# Shaping a minibinder against a bacterial DUF2059 protein

The target is a bacterial DUF2059 domain-containing protein, possibly a single domain of it. Its site is mostly helical, with aromatic and other hydrophobic side chains alongside glutamines and an arginine.

Target sequence: MNLIRSIALTLLCSAPLTAQAQIYTDDLSRCLVESSTHQDKLTLVRWMFSAMALHPSVQSMASINADQRDQANQEVAGLFMQLTTERCLPQLQNAVKYEGPMAMQASFRILGQVAAQELFANPEVKQGMAGLQQHMDNERLQQVLKPLLSQ

Starting binder, 72 residues with three helices: SMFKKALITFLLALLVTYAVLAVRSALGPSATPEDLKKARNVVQEIMFEIFPEEDDKKHIKKVVKELEEEDN

Predicted starting complex, target first:
């Protein structure tokens, strides 16, 4: 048996089987991000805000009534159905068929990251974050963190 | 349900990403890459307390790692 053929077969068996691309999940994620508008992503963000506003610790900071919460629920349910059963249906079918039902969770994880980045890119949101920074003692925080980082 | 899990995963990704961006902004331009890494790890640990299920933790870890890769 030729030594070169033996080495080639060993290398071939060891490389591609350990690398698993999620091509269909990536395609679904791309479809969700690209087919959703900025306003669609804000629909998801409004739903999140309406749910969090129910917590007693923040109720005094928000004036959201039950009708507004129900409307946010209806809008996010409608958007979810459009994304999964219409706009990205072929991508969803392929991702679930070949990579499993967890593909939907993974693709909405990516959509959530993009939605947060779009929210944080808003100038008024950035300006609100600057309000936090002026009350932070970054030098003291650095002093506390520096010994931990040197370990 | 698949619907609930997808929206929960969207929610945790949005919260982790927003928290990391907020901490990055609060630390300011003087923060070193090592300081930012420690801060991201603190955000991750807090999110583990909010979302204790193992599937949620896996997604939280992925968000933190992907945000770290964007910084590099």
């Amino acid at each position: 048996m030729n030594l070169i053929r033996s080495i080639a077969l060993t290398l071939l068996c060891s490389a591609p089987l350990t690398a698993q691309a999620q091509i269909y999940t990536d395609d679904l994620s791309r479809c969700l991000v690209e087919s959703s508008t900025h306003q669609d992503k804000l629909t998801l963000v409004r739903w999140m805000f309406s749910a969090m506003a129910l917590h007693p610790s923040v109720q005094s900071m928000a004036s959201i009534n039950a009708d507004q919460r129900d409307q946010a629920n209806q809008e996010v349910a409608g958007l979810f159905m459009q994304l999964t059963t219409e706009r990205c249906l072929p991508q969803l079918q392929n991702a679930v068929k070949y990579e499993g039902p967890m593909a939907m969770q993974a693709s909405f994880r990516i959509l959530g990251q993009v939605a947060a980045q779009e929210l944080f890119a808003n100038p008024e949101v950035k300006q609100g974050m600057a309000g936090l920074q002026q009350h932070m003692d970054n030098e003291r925080l650095q002093q506390v963190l520096k010994p931990l980082l040197s370990q | 349900s698949m619907f609930k899990k997808a929206l929960i995963t969207f929610l945790l990704a949005l919260l982790v990403t927003y928290a990391v961006l907020a901490v990055r902004s609060a630390l300011g331009p003087s923060a070193t890459p090592e300081d930012l890494k420690k801060a991201r790890n603190v955000v991750q640990e807090i999110m583990f307390e909010i979302f204790p299920e193992e599937d949620d933790k896996k997604h939280i870890k992925k968000v933190v790692k992907e945000l770290e890769e964007e910084d590099n």

Every structure and effect described here comes from computational prediction rather than measurement. Each round makes one or more swaps in the incumbent, the best binder so far, and is compared with it.

## The first helix and its surroundings

Q: What do Phe10Tyr and Lys38Leu do together?

A: They are expected to hurt greatly, so the start remains the incumbent. Binder Phe10 sits among target Leu44, Phe108 and Leu111, while binder Lys38 meets target Leu149. Burying a hydroxyl in that oily pocket may be costly, but the variant cannot be placed reliably and neither swap is isolated.

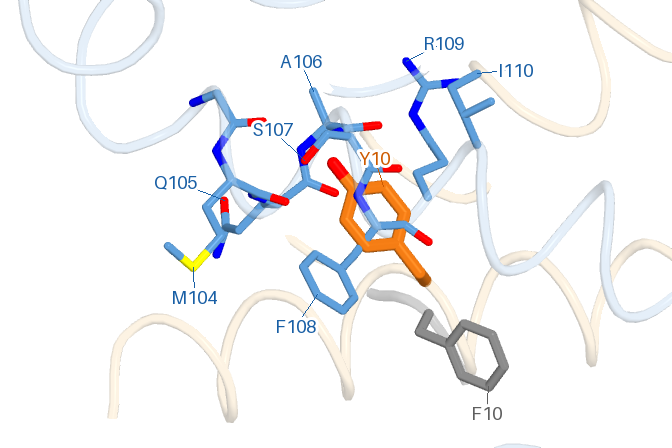
Phe10Tyr laid onto the earlier pose, with the old side chain gray, the new one orange and target residues, including Phe108, blue. The close-ups each come from a single predicted structure, whose polar contacts are dashed; the description keeps to bonds found in a majority of the models.

Q: How does Leu27Trp fare?

A: It ranks far higher and becomes the incumbent. Leucine has no lasting target contact here, whereas tryptophan grazes target Met136. The binder also shifts, bringing its Leu7 against target Phe80 and its Leu11 against target Trp47. This reseating may matter more than the ring's own light touch.

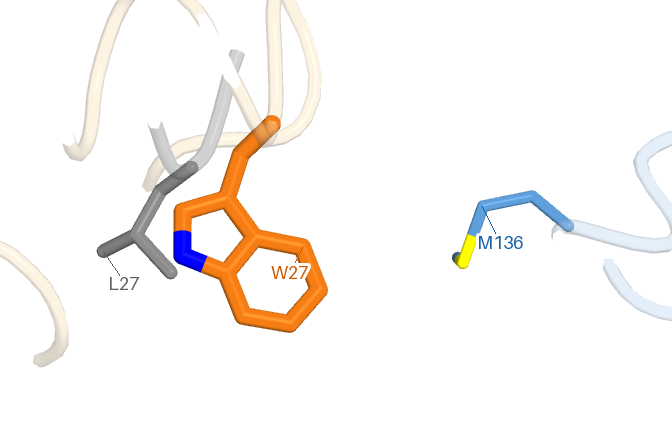
Leu27Trp near target Met136, with the old binder laid onto the new pose.

Q: What follows from Phe3Thr?

A: The ranking holds about level, and Phe3 stays. Threonine keeps the contact with target Phe80 but loses target Met104, suggesting that this end of the helix can manage without a large ring.

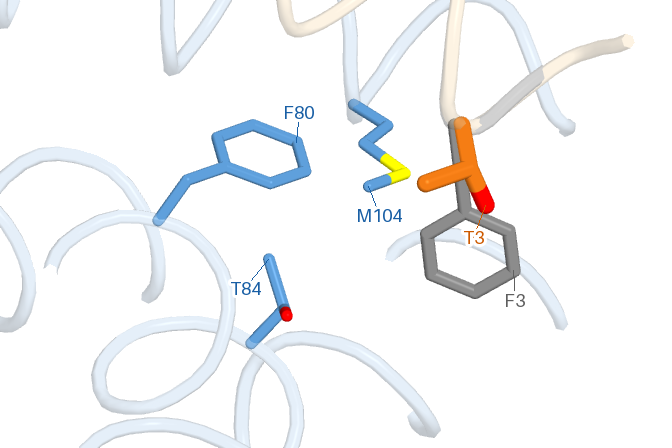
Phe3Thr beside target Phe80, Thr84 and Met104.

## The middle of the first helix

Q: What about Thr17Trp, Tyr18Trp and Glu70Ile?

A: The trio ranks far lower and is dropped. Both tryptophans find contacts, but neither keeps target Ala116. Isoleucine gives up binder Glu70's salt bridge to target Arg109 and hydrogen bond to target Gln113, and binder Glu66 loses its bridge too. Added bulk, lost charge pairing or both could be responsible.

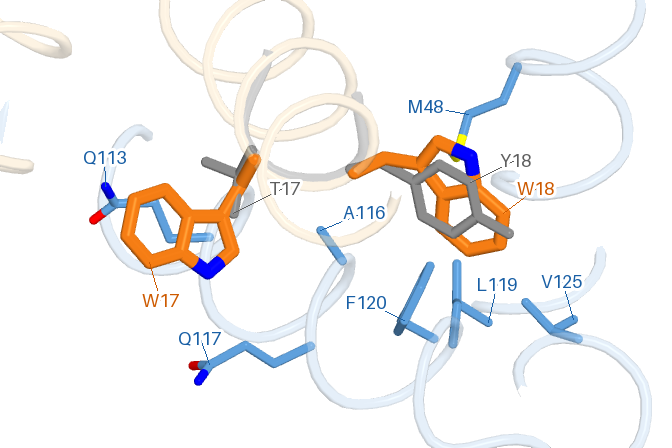
Tyr18Trp and Thr17Trp among target Gln113, Ala116, Leu119 and Phe120.

Q: How do Phe10Glu, Thr17Val and Leu21Phe compare?

A: They are expected to hurt badly and are discarded. In the incumbent, Thr17 meets target Gln113 and Ala116, and Leu21 meets target Gln117 and Phe120. The variant has no dependable placement. A charge in binder Phe10's hydrophobic pocket is a likely cause, though untested alone.

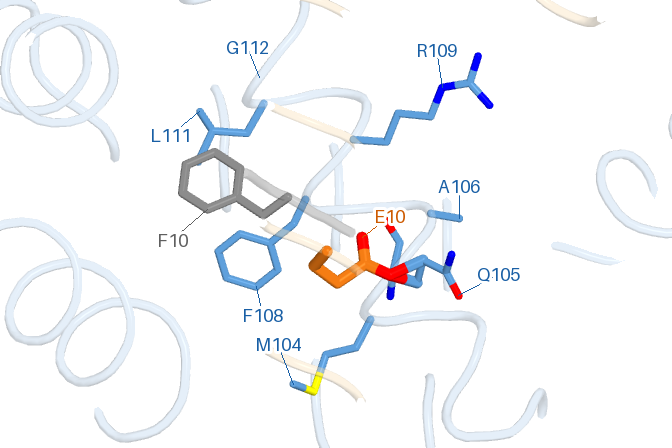
Phe10Glu with target Phe108, Leu111 and Gly112.

Q: What does Tyr18Leu do alone?

A: It ranks far lower, so Tyr18 stays. Leucine still touches target Met48, Ala116 and Phe120 but no longer reaches target Leu119. Hydrophobic character alone seems insufficient, and tyrosine's length and flat shape probably count.

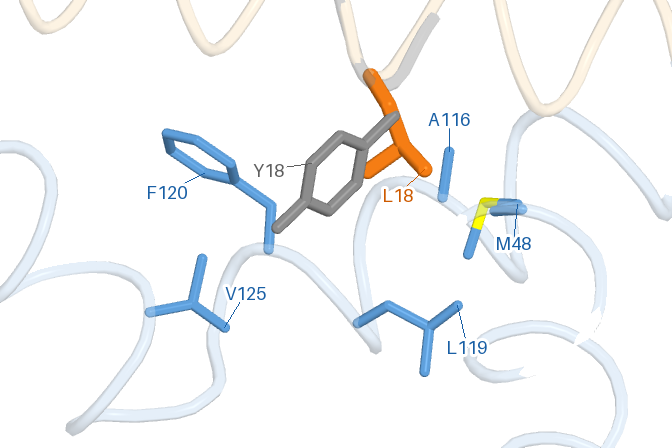
Tyr18Leu beside target Met48, Ala116, Leu119 and Phe120.

Q: Where do Lys5Thr, Leu11Val and Tyr18Trp rank?

A: Far lower, leaving the incumbent in place. Beforehand, binder Lys5 rests on target Gln105, Leu11 on target Trp47, and Tyr18 on the patch around target Phe120. With no trustworthy model of the new complex, contacts cannot apportion the loss.

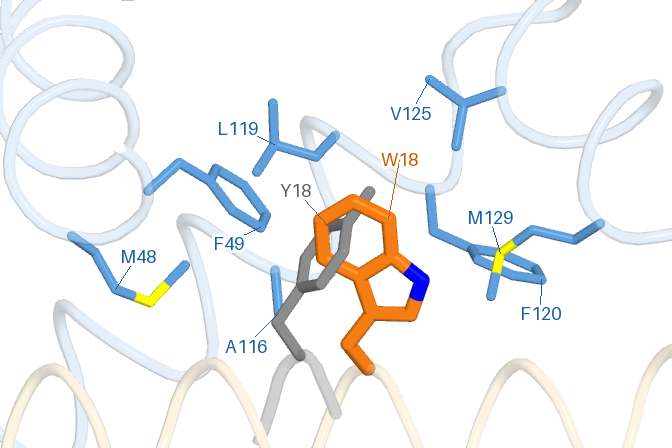
Tyr18Trp with target Met48, Leu119, Phe120 and Val125.

Q: What comes of Leu14Ile with Glu66Asp?

A: The pair is expected to hurt considerably and is set aside. Isoleucine, branched nearer the backbone, keeps target Leu44, Met48 and Gly112 but loses target Ala115 and Ala116. The shorter aspartate only brushes target Arg109, losing the salt bridge. Both swaps preserve chemical class, which suggests that shape or reach matters.

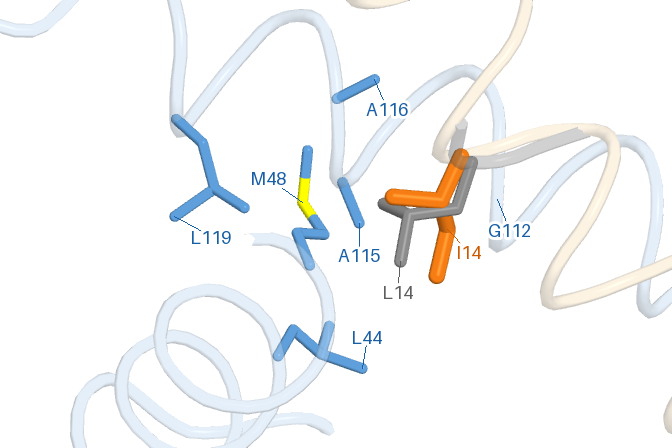
Leu14Ile among target Leu44, Met48, Ala115 and Ala116.

## Along the first and third helices

Q: What happens with Met2Tyr, Ala22Tyr and Ala26His?

A: This round ranks far lower and is not kept. In the incumbent, Met2 nestles against target Val96, Pro101 and Met104, Ala22 skims target Phe120 and Met129, and Ala26 meets target Leu132. Rings may crowd these spots, but the variant's position is too uncertain to tell.

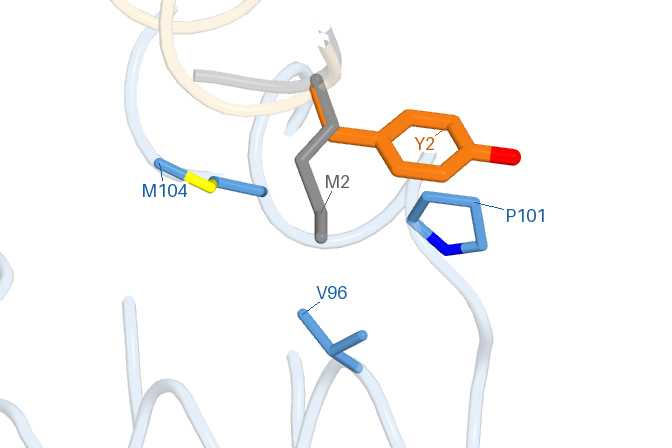
Met2Tyr laid onto the earlier pose, beside target Val96, Pro101 and Met104.

Q: And Leu11Val by itself?

A: It is expected to hurt sharply, so Leu11 stays. Valine retains target Trp47 and adds target Met48, yet binder Leu15 loses the former and binder Tyr18 the latter. The shorter side chain may disturb neighbouring packing, and could account for the earlier loss in which it features.

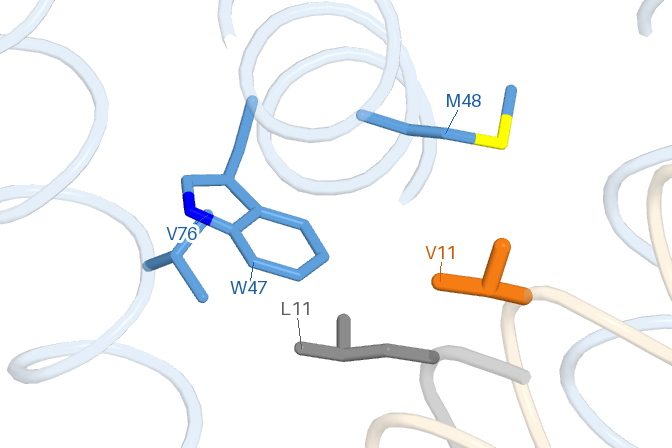
Leu11Val near target Trp47, Met48 and Val76.

Q: How do Ala13Ser, Leu15Met and His59Phe fare?

A: They rank about even, and the incumbent stands. Serine adds a hydrogen bond to the backbone of target Arg109, methionine extends to target Ala51 and Met52, and phenylalanine sits more fully against target Gln105. Binder Glu70 loses its salt bridge, perhaps offsetting these gains.

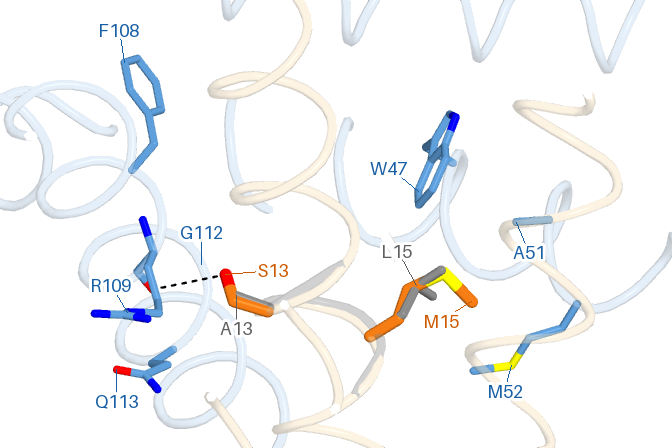
Leu15Met and Ala13Ser with target Trp47, Ala51, Met52 and Arg109.

Q: What is the effect of Thr17Val with Glu70Ser?

A: The variant ranks lower and is dropped. Valine keeps threonine's contacts with target Gln113 and Ala116. Serine loses both the salt bridge to target Arg109 and the hydrogen bond to target Gln113, making it the likelier cause.

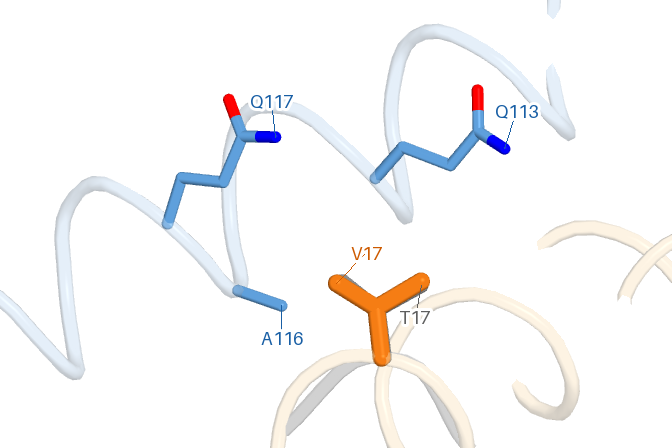
Thr17Val beside target Gln113, Ala116 and Gln117.

Q: What about Leu7Phe, Ala13Ser and Trp27Leu?

A: Together they are expected to hurt greatly, and none is kept from this round. Phenylalanine adds target Val76, and serine hydrogen-bonds to the target backbone. However, binder position 27 leaves target Met136, and the binder's second helix loses contacts with target Trp47, Ala51 and Met52. Given its earlier solo effect, removing Trp27 is the leading suspect.

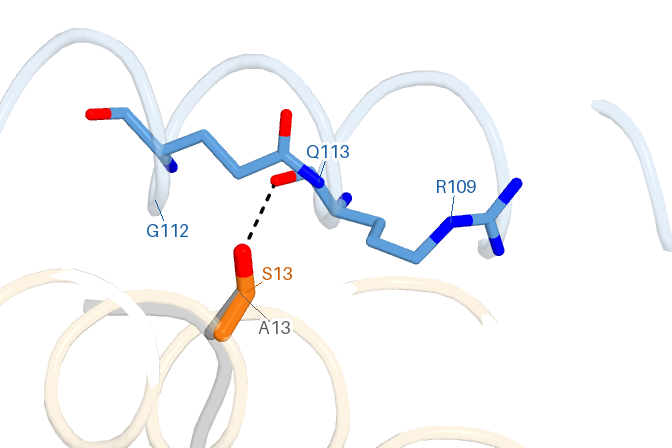
Ala13Ser with target Arg109, Gly112 and Gln113.

## The loops and second helix

Q: What does Glu53Asp do?

A: It is expected to make little difference, and Glu53 stays. Neither acid has a stable target contact from this loop, and the charge is unchanged.

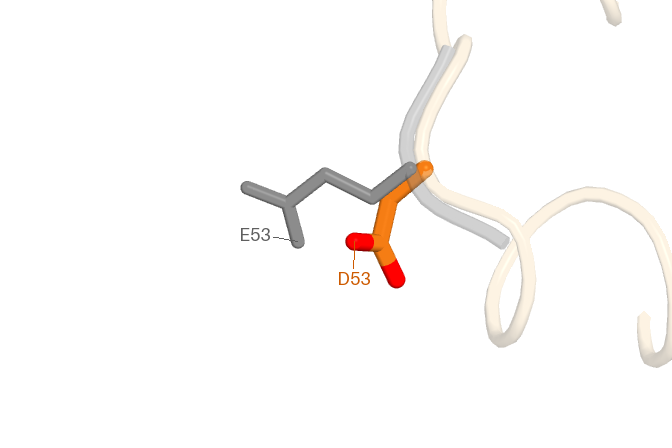
Glu53Asp, with no target residue near enough to draw.

Q: Where do Ser30Leu and Glu49Lys rank?

A: Higher, and both join the incumbent. Leucine lightly touches target Leu141 from a loop where serine has no steady partner. Lysine hydrogen-bonds to the backbone of target Leu54, a residue glutamate only grazes. Its amine can donate to a carbonyl, as a carboxylate cannot, but either swap could supply the gain.

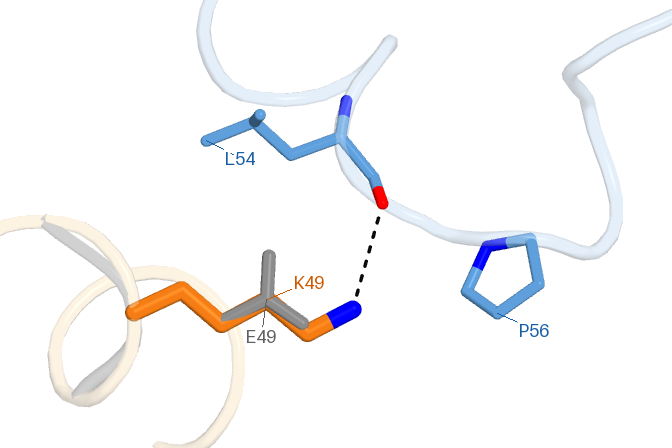
Glu49Lys near target Leu54 and Pro56.

## Around the target's aromatic residues

Q: What follows from Leu7Phe, Leu12Val and Asp35Thr?

A: They are expected to help, and all carry forward. Leucine at binder position 7 meets only target Phe80, while the broader phenylalanine also covers target Val76 and Ala77. Binder Leu14 gains target Trp47, and binder Leu67 gains target Gln113. The other swapped positions lack steady target contacts before and after, so the ring is a plausible but unproven cause.

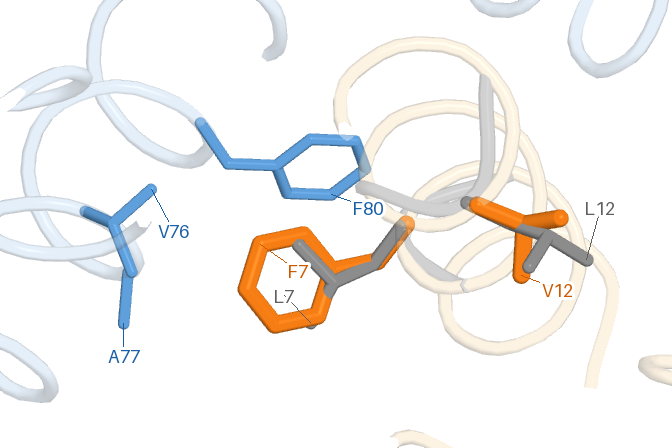
Leu7Phe and Leu12Val with target Val76, Ala77 and Phe80.

Q: How do Phe3His and Leu21Tyr compare?

A: They rank roughly level and are not adopted. Histidine keeps target Phe80 and Met104, again suggesting a tolerant position. Tyrosine retains target Gln117 and Phe120 and adds a hydrogen bond to the glutamine, without evident net benefit.

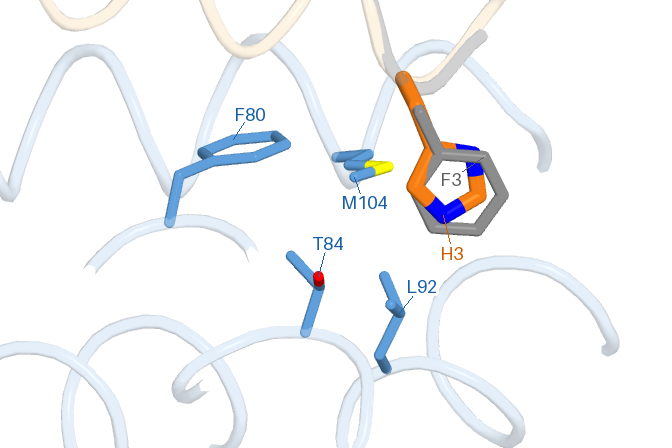
Phe3His beside target Phe80, Thr84 and Met104.

Q: What happens with Val43Ser, Ile50Leu and Glu70Arg?

A: The set ranks far lower, and the incumbent holds. Beforehand, binder Val43 brushes target Met52, Ile50 lies against target Trp47 and Leu54, and Glu70 pairs with target Arg109. Arginine facing arginine could repel, but no reliable arrangement emerges to separate the effects.

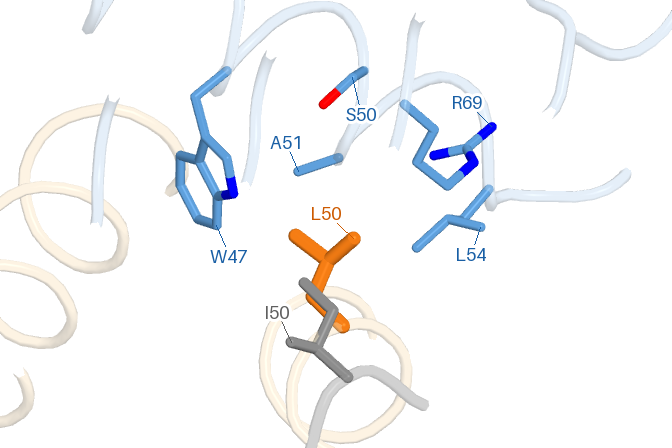
Ile50Leu laid onto the earlier pose, near target Trp47, Ala51 and Leu54.

## The interface as a whole

The best design carries Leu7Phe, Leu12Val, Leu27Trp, Ser30Leu, Asp35Thr and Glu49Lys. It ranks far higher than the start, with a confidently predicted interface.

Final sequence: SMFKKAFITFLVALLVTYAVLAVRSAWGPLATPETLKKARNVVQEIMFKIFPEEDDKKHIKKVVKELEEEDN

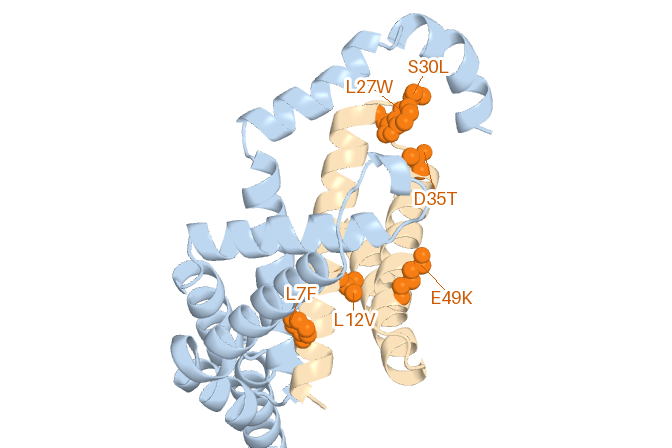
The final complex, with the target pale blue, the binder pale orange and side chains that differ from the start as orange spheres.

The predictions favor a binder whose first helix presents a closely fitted hydrophobic face. Single swaps support Leu11 against target Trp47, Tyr18 against target Leu119 and Phe120, and Trp27 near target Met136. Combined swaps suggest, less firmly, phenylalanine at binder positions 7 and 10, leucine at 14, Leu30 together with Lys49, and glutamates at 66 and 70 to reach target Arg109.

Binder positions 3 and 53 tolerate the substitutions tried. The predictions argue against shortening the side chains at 11, 18 or 27, and probably against adding polarity at 10 or losing the acidic partners of the target's arginine.